Editing a nanobody against a NUMOD4 domain-containing protein

The target is a NUMOD4 domain-containing protein from Pseudomonadaceae, or possibly one domain of it. Its site spans a short helix, nearby strands and their connecting loops.

Target sequence: MTTPAENITKEGIEVKPGQVWEDLDKRGYGRQCKVMSIEDGKANMQHYARGRLGSKTTVSIRRMHTHSTGWKLVSQ

Starting nanobody (VHH): QVQLQESGGGLVQPGSSLRLSCAASGFTLDKYNLHWVRQAPGKGPEWVSIIWGNEGYENYATSVKGRFSISRDNPSKTLYLQMNSLRPEDSAVYYCARDQYDGDNYVHLIGGLEYRGQGTQVTVSS

A model of the two together, with the target as the first chain:
């Protein structure tokens, strides 16, 4: 199965359901979010804390990089 | 009208605990993300902690993680900061602040945090 380039971050990480990512934007205050699904180059995520899911958010995979306003992969 | 009023600060020795309160009025507490921010003399504001609206998840600055605990009581409209193992570096005026954050975007991109109180002074003297 070929992974579409739109599902791969600028740093070469394939974004997949089940992954947990940390929001590096200071306005996100260190929230971690779990990828629930991928659609049109976007990750549909939910706030993930203490093993529970919370509020939904959608993030363009192009924004999922390790710079100061990006996202960091925390767990597969 | 939105009002926030901090209290519970004081002068304590290192290793002590304090619990700060933030009395809120004019809004539904659990519909907003709420923060504690502190400012020491001659320094810029330092973010301390958040409690997210609805689910009530929390996070902390690395400098206070494991020592401070944020909580809220929605019926009494009061936000708390429990501060344990206090250090001289924790000395500051502490403010509570409101923002609004939905999970899809950063709705408070302009203006940042809303500060409405005078703050409460915490001084940890050696």
């Amino acid at each position: 199965m070929t992974t579409p380039a739109e599902n791969i971050t600028k740093e070469g990480i394939e974004v997949k359901p089940g992954q947990v990512w940390e929001d590096l934007d200071k306005r996100g205050y260190g929230r971690q979010c779990k990828v629930m699904s991928i659609e049109d180059g976007k990750a549909n995520m939910q706030h993930y804390a203490r093993g529970r899911l919370g509020s939904k958010t959608t993030v363009s995979i192009r924004r999922m990089h390790t710079h100061s306003t990006g996202w960091k992969l925390v767990s597969q | 009208q939105v009002q926030l009023q901090e209290s519970g600060g004081g002068l304590v020795q290192p290793g002590s605990s304090l619990r700060l309160s933030c009395a809120a009025s004019g809004f539904t507490l659990d519909k907003y993300n709420l923060h504690w921010v502190r400012q020491a003399p001659g320094k810029g504001p330092e973010w301390v902690s958040i409690i997210w609206g609805n689910e009530g998840y929390e996070n902390y600055a690395t400098s206070v993680k494991g020592r401070f605990s944020i909580s809220r009581d929605n019926p009494s409209k009061t936000l708390y900061l429990q501060m344990n193992s206090l250090r001289p570096e924790d000395s500051a005026v502490y403010y509570c602040a409101r923002d609004q954050y939905d999970g899809d975007n950063y709705v408070h991109l302009i203006g940042g945090l809303e500060y409405r109180g005078q703050g409460t002074q915490v001084t940890v003297s050696s």

Numbering runs sequentially along each chain, without an antibody scheme. Initially, binder His35, Trp47, Ile50 and Trp52 surround target Tyr29, while the binder's CDR2 loop lies against the strands bearing target His47 and Gly54. All structures and effects described here come from computer prediction, not measurement. Each variant is made from, and compared with, the best design so far, called the baseline.

1. Q: In CDR2, Trp52 touches target Tyr29, Arg31 and His47, and Glu55 touches target Gly54. What does W52Y/E55W do?
A: Predicted binding is weaker, and no reliable pose emerges. A smaller ring at 52 or added bulk at 55 could be responsible.

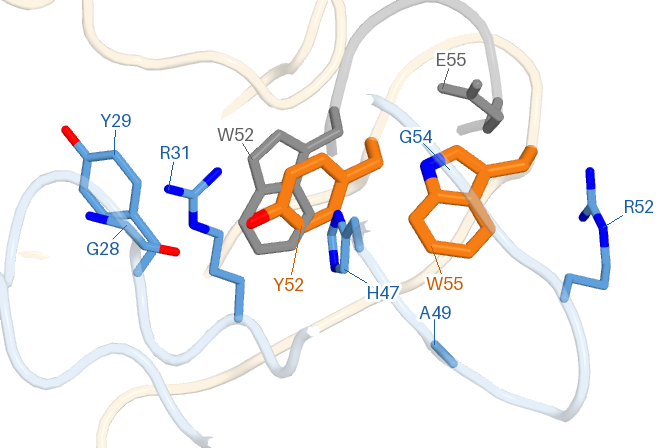
W52Y/E55W, with old side chains gray, new ones orange, and target residues including Tyr29, His47 and Gly54 blue. These views use one predicted model apiece and draw its polar contacts as dashes; some don't hold up in repeat predictions, and the text doesn't count them.

2. Q: His108 in CDR3 has no consistent target contact. How does H108P fare?
A: Predicted binding is about the same, so the baseline stays. Pro108 meets target Arg27 while binder Tyr106 loses that contact, perhaps an even trade.

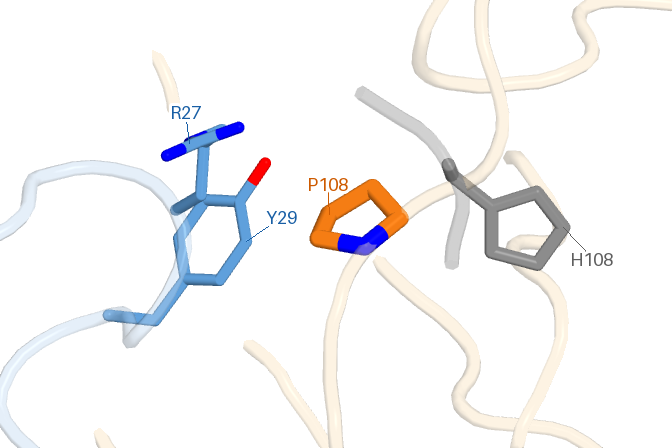
H108P beside target Arg27 and Tyr29.

3. Q: Tyr57 in CDR2 rests on target His47, Ala49 and Gly54 and hydrogen-bonds to the Leu53 backbone. What follows from Y57R?
A: The edit is computed to be unfavorable, and the binder's placement becomes uncertain. A positive charge probably suits this patch poorly, with target Arg50 and Arg52 nearby.

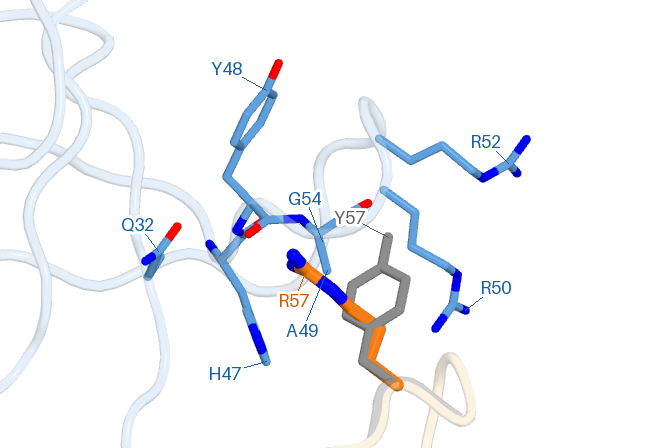
Y57R laid onto the earlier pose, near target His47, Ala49, Arg50 and Arg52.

4. Q: Asp104 in CDR3 grazes target Lys56, Thr57 and Thr58. What happens with D104Y?
A: The edit is computed to be roughly neutral and is not kept. The Tyr104 backbone hydrogen-bonds to target Thr57, and binder Glu55 and Tyr101 gain bonds to target Ser55, without evident benefit.

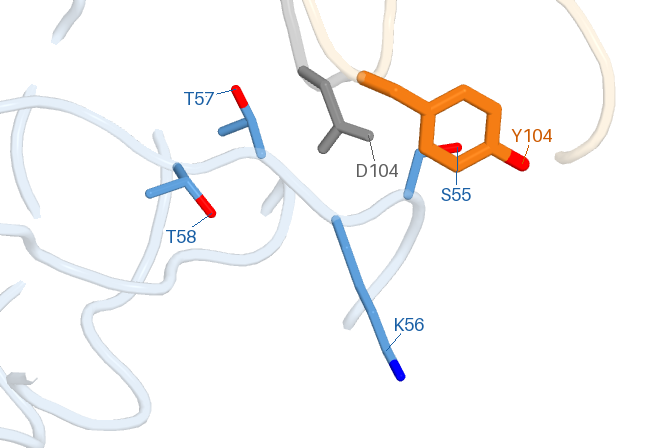
D104Y beside target Ser55 through Thr58.

5. Q: Asn105 in CDR3 lacks a lasting target partner. Does N105L matter?
A: Predicted binding hardly changes, and the baseline stands. Leucine finds no partner either, which probably explains the indifference.

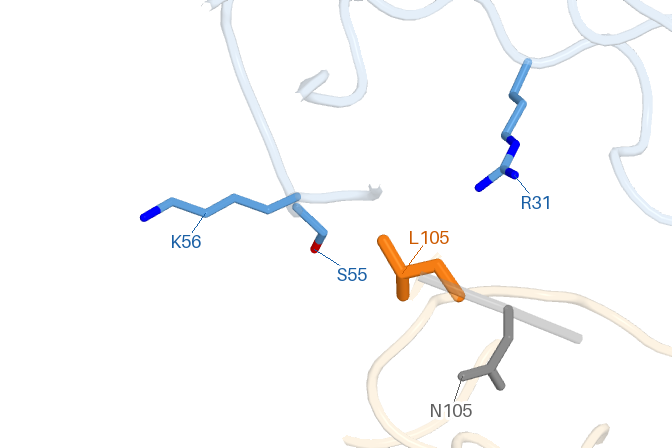
N105L near target Arg31, Ser55 and Lys56, with the old binder laid onto the new pose.

6. Q: Tyr57 sits on target His47, Ala49 and Gly54 and bonds to the Leu53 backbone. In CDR3, the Gly103 backbone bonds to target Thr57. What does Y57F/G103S do?
A: Predicted binding is much stronger, and this becomes the baseline. Phe57 trades the hydrogen bond for packing against target Arg52 and Leu53. Ser103 has no stable contact, and binder Glu58 loses its salt bridge to target Arg50. The patch may prefer a nonpolar side chain, but neither edit is tested alone.

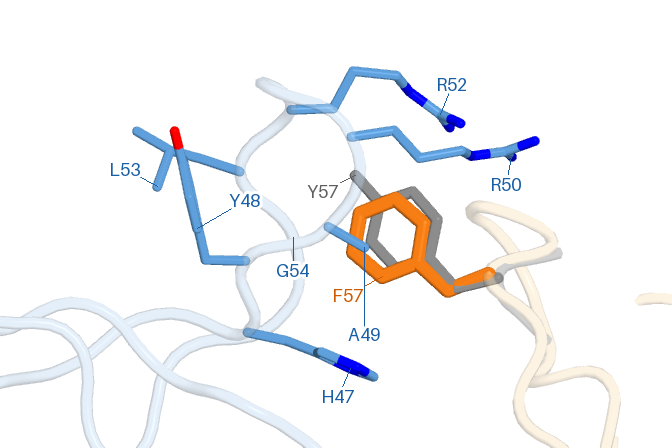
Y57F among target His47, Ala49, Arg52, Leu53 and Gly54.

7. Q: Glu55 now touches target Gly54 and hydrogen-bonds to target Arg52 and Ser55, while Val107 in CDR3 has no regular contact. What about E55D/V107G?
A: The pair is computed to be favorable and is carried forward. Asp55 hydrogen-bonds to target His47 and to both side chain and backbone of Ser55. The Gly107 backbone bonds to target Arg31 and Thr57. The shorter acid may fit more closely, glycine may let CDR3 bend inward, or both.

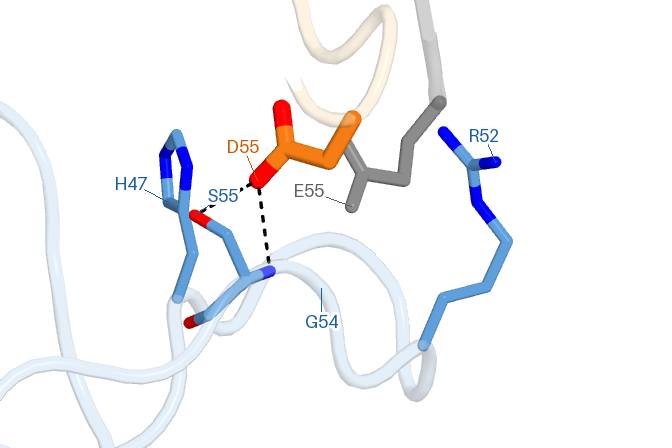
E55D with target His47, Arg52, Gly54 and Ser55.

8. Q: Binder Trp52 lies against target Tyr29, Arg31 and His47. How does W52L fare?
A: Predicted binding is much weaker, with no dependable pose. Leucine probably cannot replace the broad indole face, which suits packing against aromatic rings and arginine.

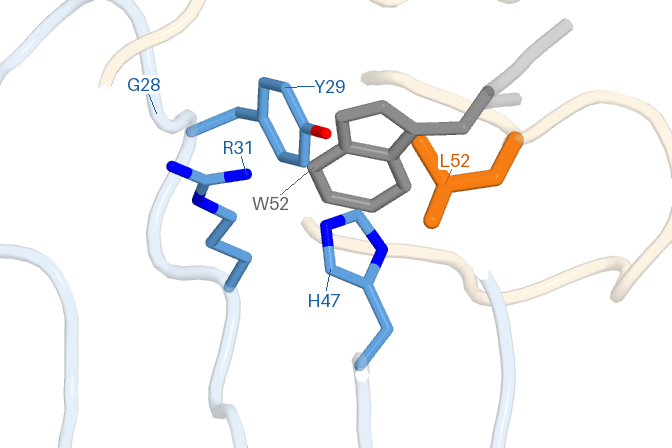
W52L near target Tyr29, Arg31 and His47.

9. Q: His35 in CDR1 touches target Tyr29, and Tyr106 in CDR3 currently skims target Thr57 through Val59. What comes of H35Y/Y106F?
A: This variant is computed to be unfavorable. Tyr35 still touches target Tyr29, and Phe106 has no settled contact. These small differences do not clearly explain the result.

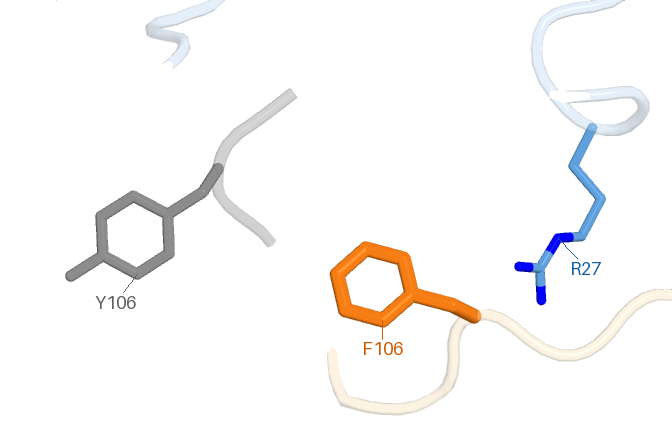
Y106F and target Arg27, with the old binder laid onto the new pose.

10. Q: Asp55 bonds to target His47 and Ser55, whereas Asp99 in CDR3 has no persistent contact. What if D55E/D99E lengthens both?
A: Predicted binding weakens. Glu55 makes backbone-mediated bonds with target Arg52 and Ser55 but loses His47, and Glu99 only brushes target Tyr29. Binder Phe57 also loses target Tyr48 and Leu53. Extra length at 55 may unsettle CDR2, though D99E could contribute.

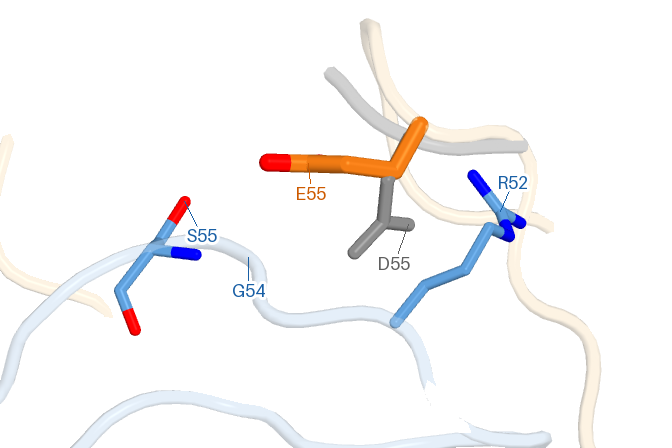
D55E near target Arg52, Gly54 and Ser55, with the old binder laid onto the new pose.

11. Q: Binder Phe57 covers target His47, Tyr48, Ala49, Arg52, Leu53 and Gly54. What does F57L do?
A: Predicted binding is stronger, giving a new baseline. The pose shifts, and Leu57 keeps those partners except Leu53 and Gly54. Binder Glu58 gains salt bridges to target Arg50 and Arg52, the binder's Asp104 backbone bonds to target Arg31, and Trp52 leaves target Tyr29. A smaller hydrophobic side chain may allow a seating that pairs these charges.

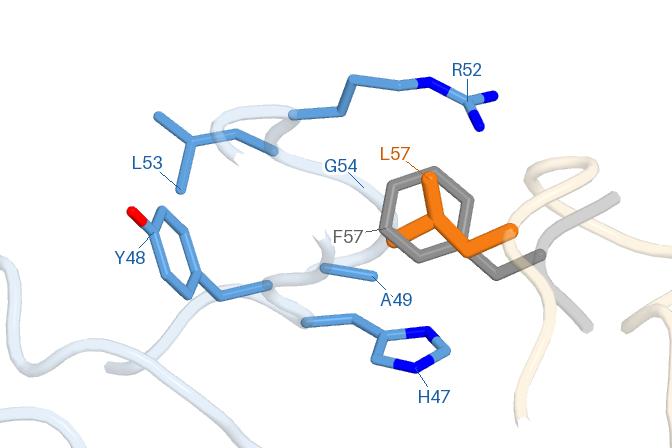
F57L against target His47, Tyr48, Ala49 and Arg52.

12. Q: In CDR2, Gly56 grazes target Arg52, and Leu57 contacts target His47 through Ala49 and Arg52. How does G56H/L57A fare?
A: It is computed to be highly unfavorable, and the pose is unresolved. Alanine may leave the patch underfilled, or histidine may strain a loop that relies on glycine's flexibility.

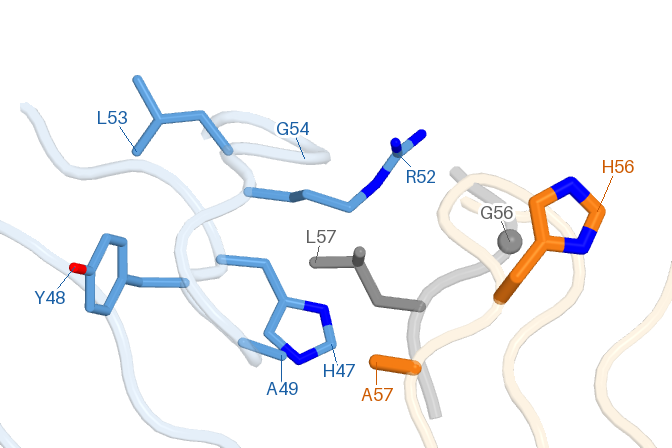
G56H/L57A near target His47, Ala49 and Arg52.

13. Q: Asp55 bonds to target His47 and Ser55. Tyr106 now bonds to target Asp23 and Arg31 and lies along Asp25, Arg27 and Gly28. What follows from D55N/Y106S?
A: Predicted binding is far weaker. In a shifted pose, Asn55 keeps the side-chain bonds but loses the one to the target Ser55 backbone, and Ser106 merely skims target Thr57 through Val59. Losing the ring, the negative charge or both could explain this.

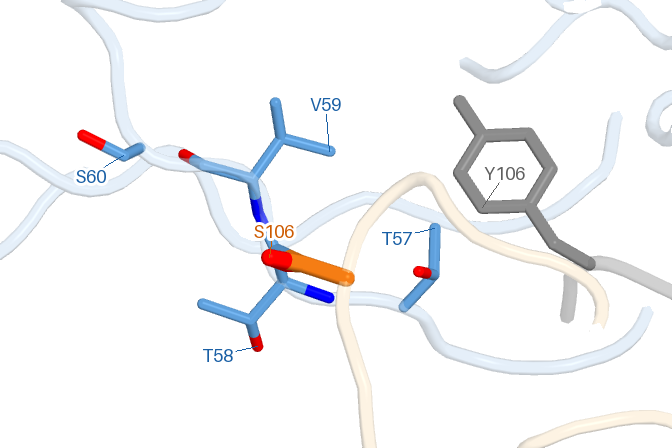
Y106S near target Thr57 through Ser60, with the old binder laid onto the new pose.

14. Q: Asp55 engages target His47, Gly54 and Ser55, and Leu109 in CDR3 leans on target Lys26 and Arg27. What about D55S/L109P?
A: The pair is computed to be strongly unfavorable. The new serine makes only glancing contact, while Pro109 meets target Arg27, Gly28 and Arg31. The pose shifts and binder Glu58 loses its salt bridges, suggesting that CDR2 is less well anchored.

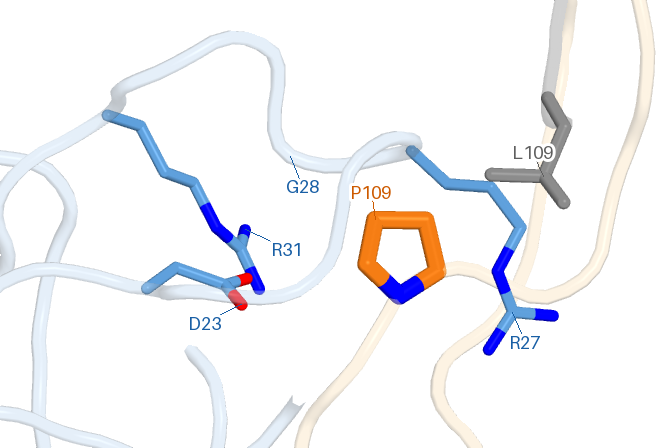
L109P near target Arg27, Gly28 and Arg31, with the old binder laid onto the new pose.

15. Q: Binder Asp99 still has no regular target partner. Does D99G matter?
A: Predicted binding is weaker. Gly99 has no partner either, but binder Asp104 loses its bond to target Arg31, and Tyr106 loses target Asp23. Asp99 may therefore help shape CDR3.

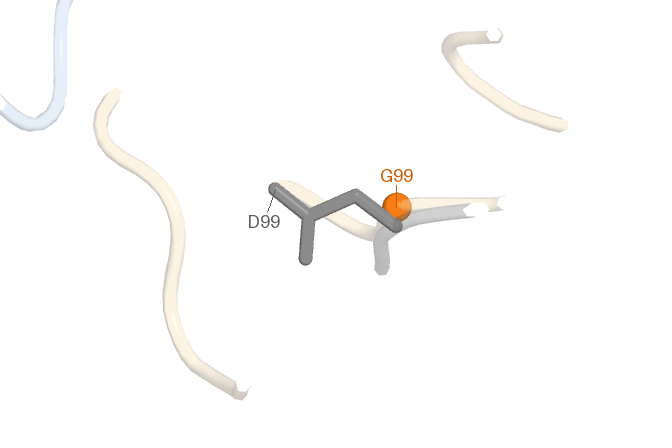
D99G, with no target residue close enough to draw.

16. Q: Asp55 hydrogen-bonds to target His47 and Ser55 and touches Gly54. What does D55S do alone?
A: Predicted binding is much weaker. The serine only brushes target Arg52 and Gly54, binder Leu57 loses target Tyr48, and Tyr106 loses its bond to target Arg31. Short, uncharged serine apparently cannot sustain aspartate's network, which could also account for variant 14.

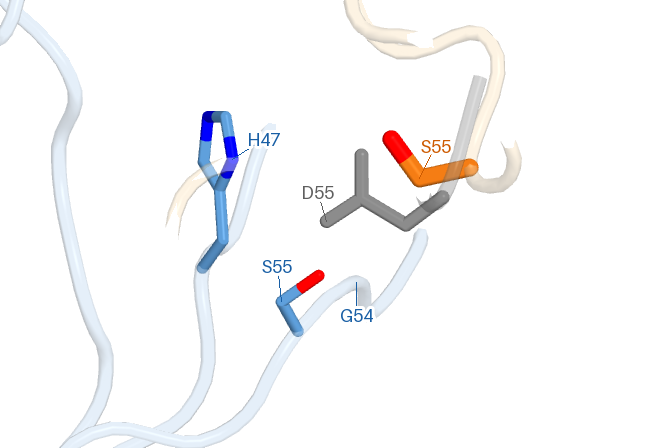
D55S beside target His47, Gly54 and Ser55.

The best design overall is variant 11, which carries E55D/Y57L/G103S/V107G relative to the start. Its predicted binding is much stronger than the starting nanobody's, and its interface is modelled with confidence.

Final sequence: QVQLQESGGGLVQPGSSLRLSCAASGFTLDKYNLHWVRQAPGKGPEWVSIIWGNDGLENYATSVKGRFSISRDNPSKTLYLQMNSLRPEDSAVYYCARDQYDSDNYGHLIGGLEYRGQGTQVTVSS

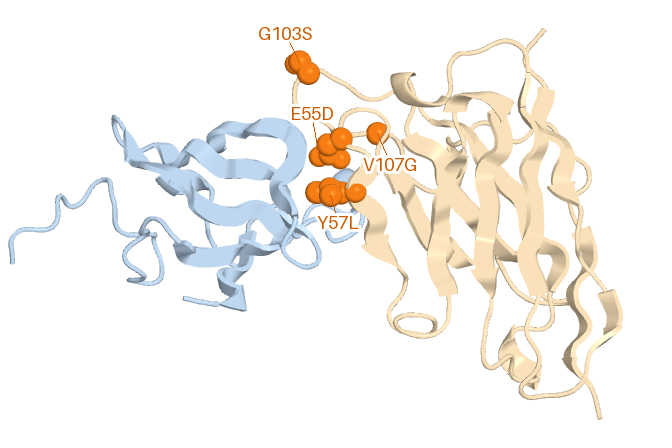
The final complex, with the target pale blue, the binder pale orange and side chains that differ from the start as orange spheres.

Against this target, the predictions favor a CDR2 with tryptophan at 52 against target Arg31 and His47, aspartate at 55 bonding to target His47 and Ser55, and a medium-sized hydrophobic residue at 57, where leucine does best among those tried. In the final model, binder Glu58 pairs with target Arg50 and Arg52, while binder His35, Trp47 and Ile50 enclose target Tyr29. In CDR3, the predictions favor keeping Asp99 and, less certainly, Tyr106, which bridges target Asp23 and Arg31. Ser103 and Gly107 arrive in paired edits, so their own value is unknown.

The predictions argue against leucine at binder position 52, serine at 55, arginine at 57 and glycine at 99. Paired edits also suggest caution with other replacements for Asp55, bulk at 56, and very small side chains at 57 or 106.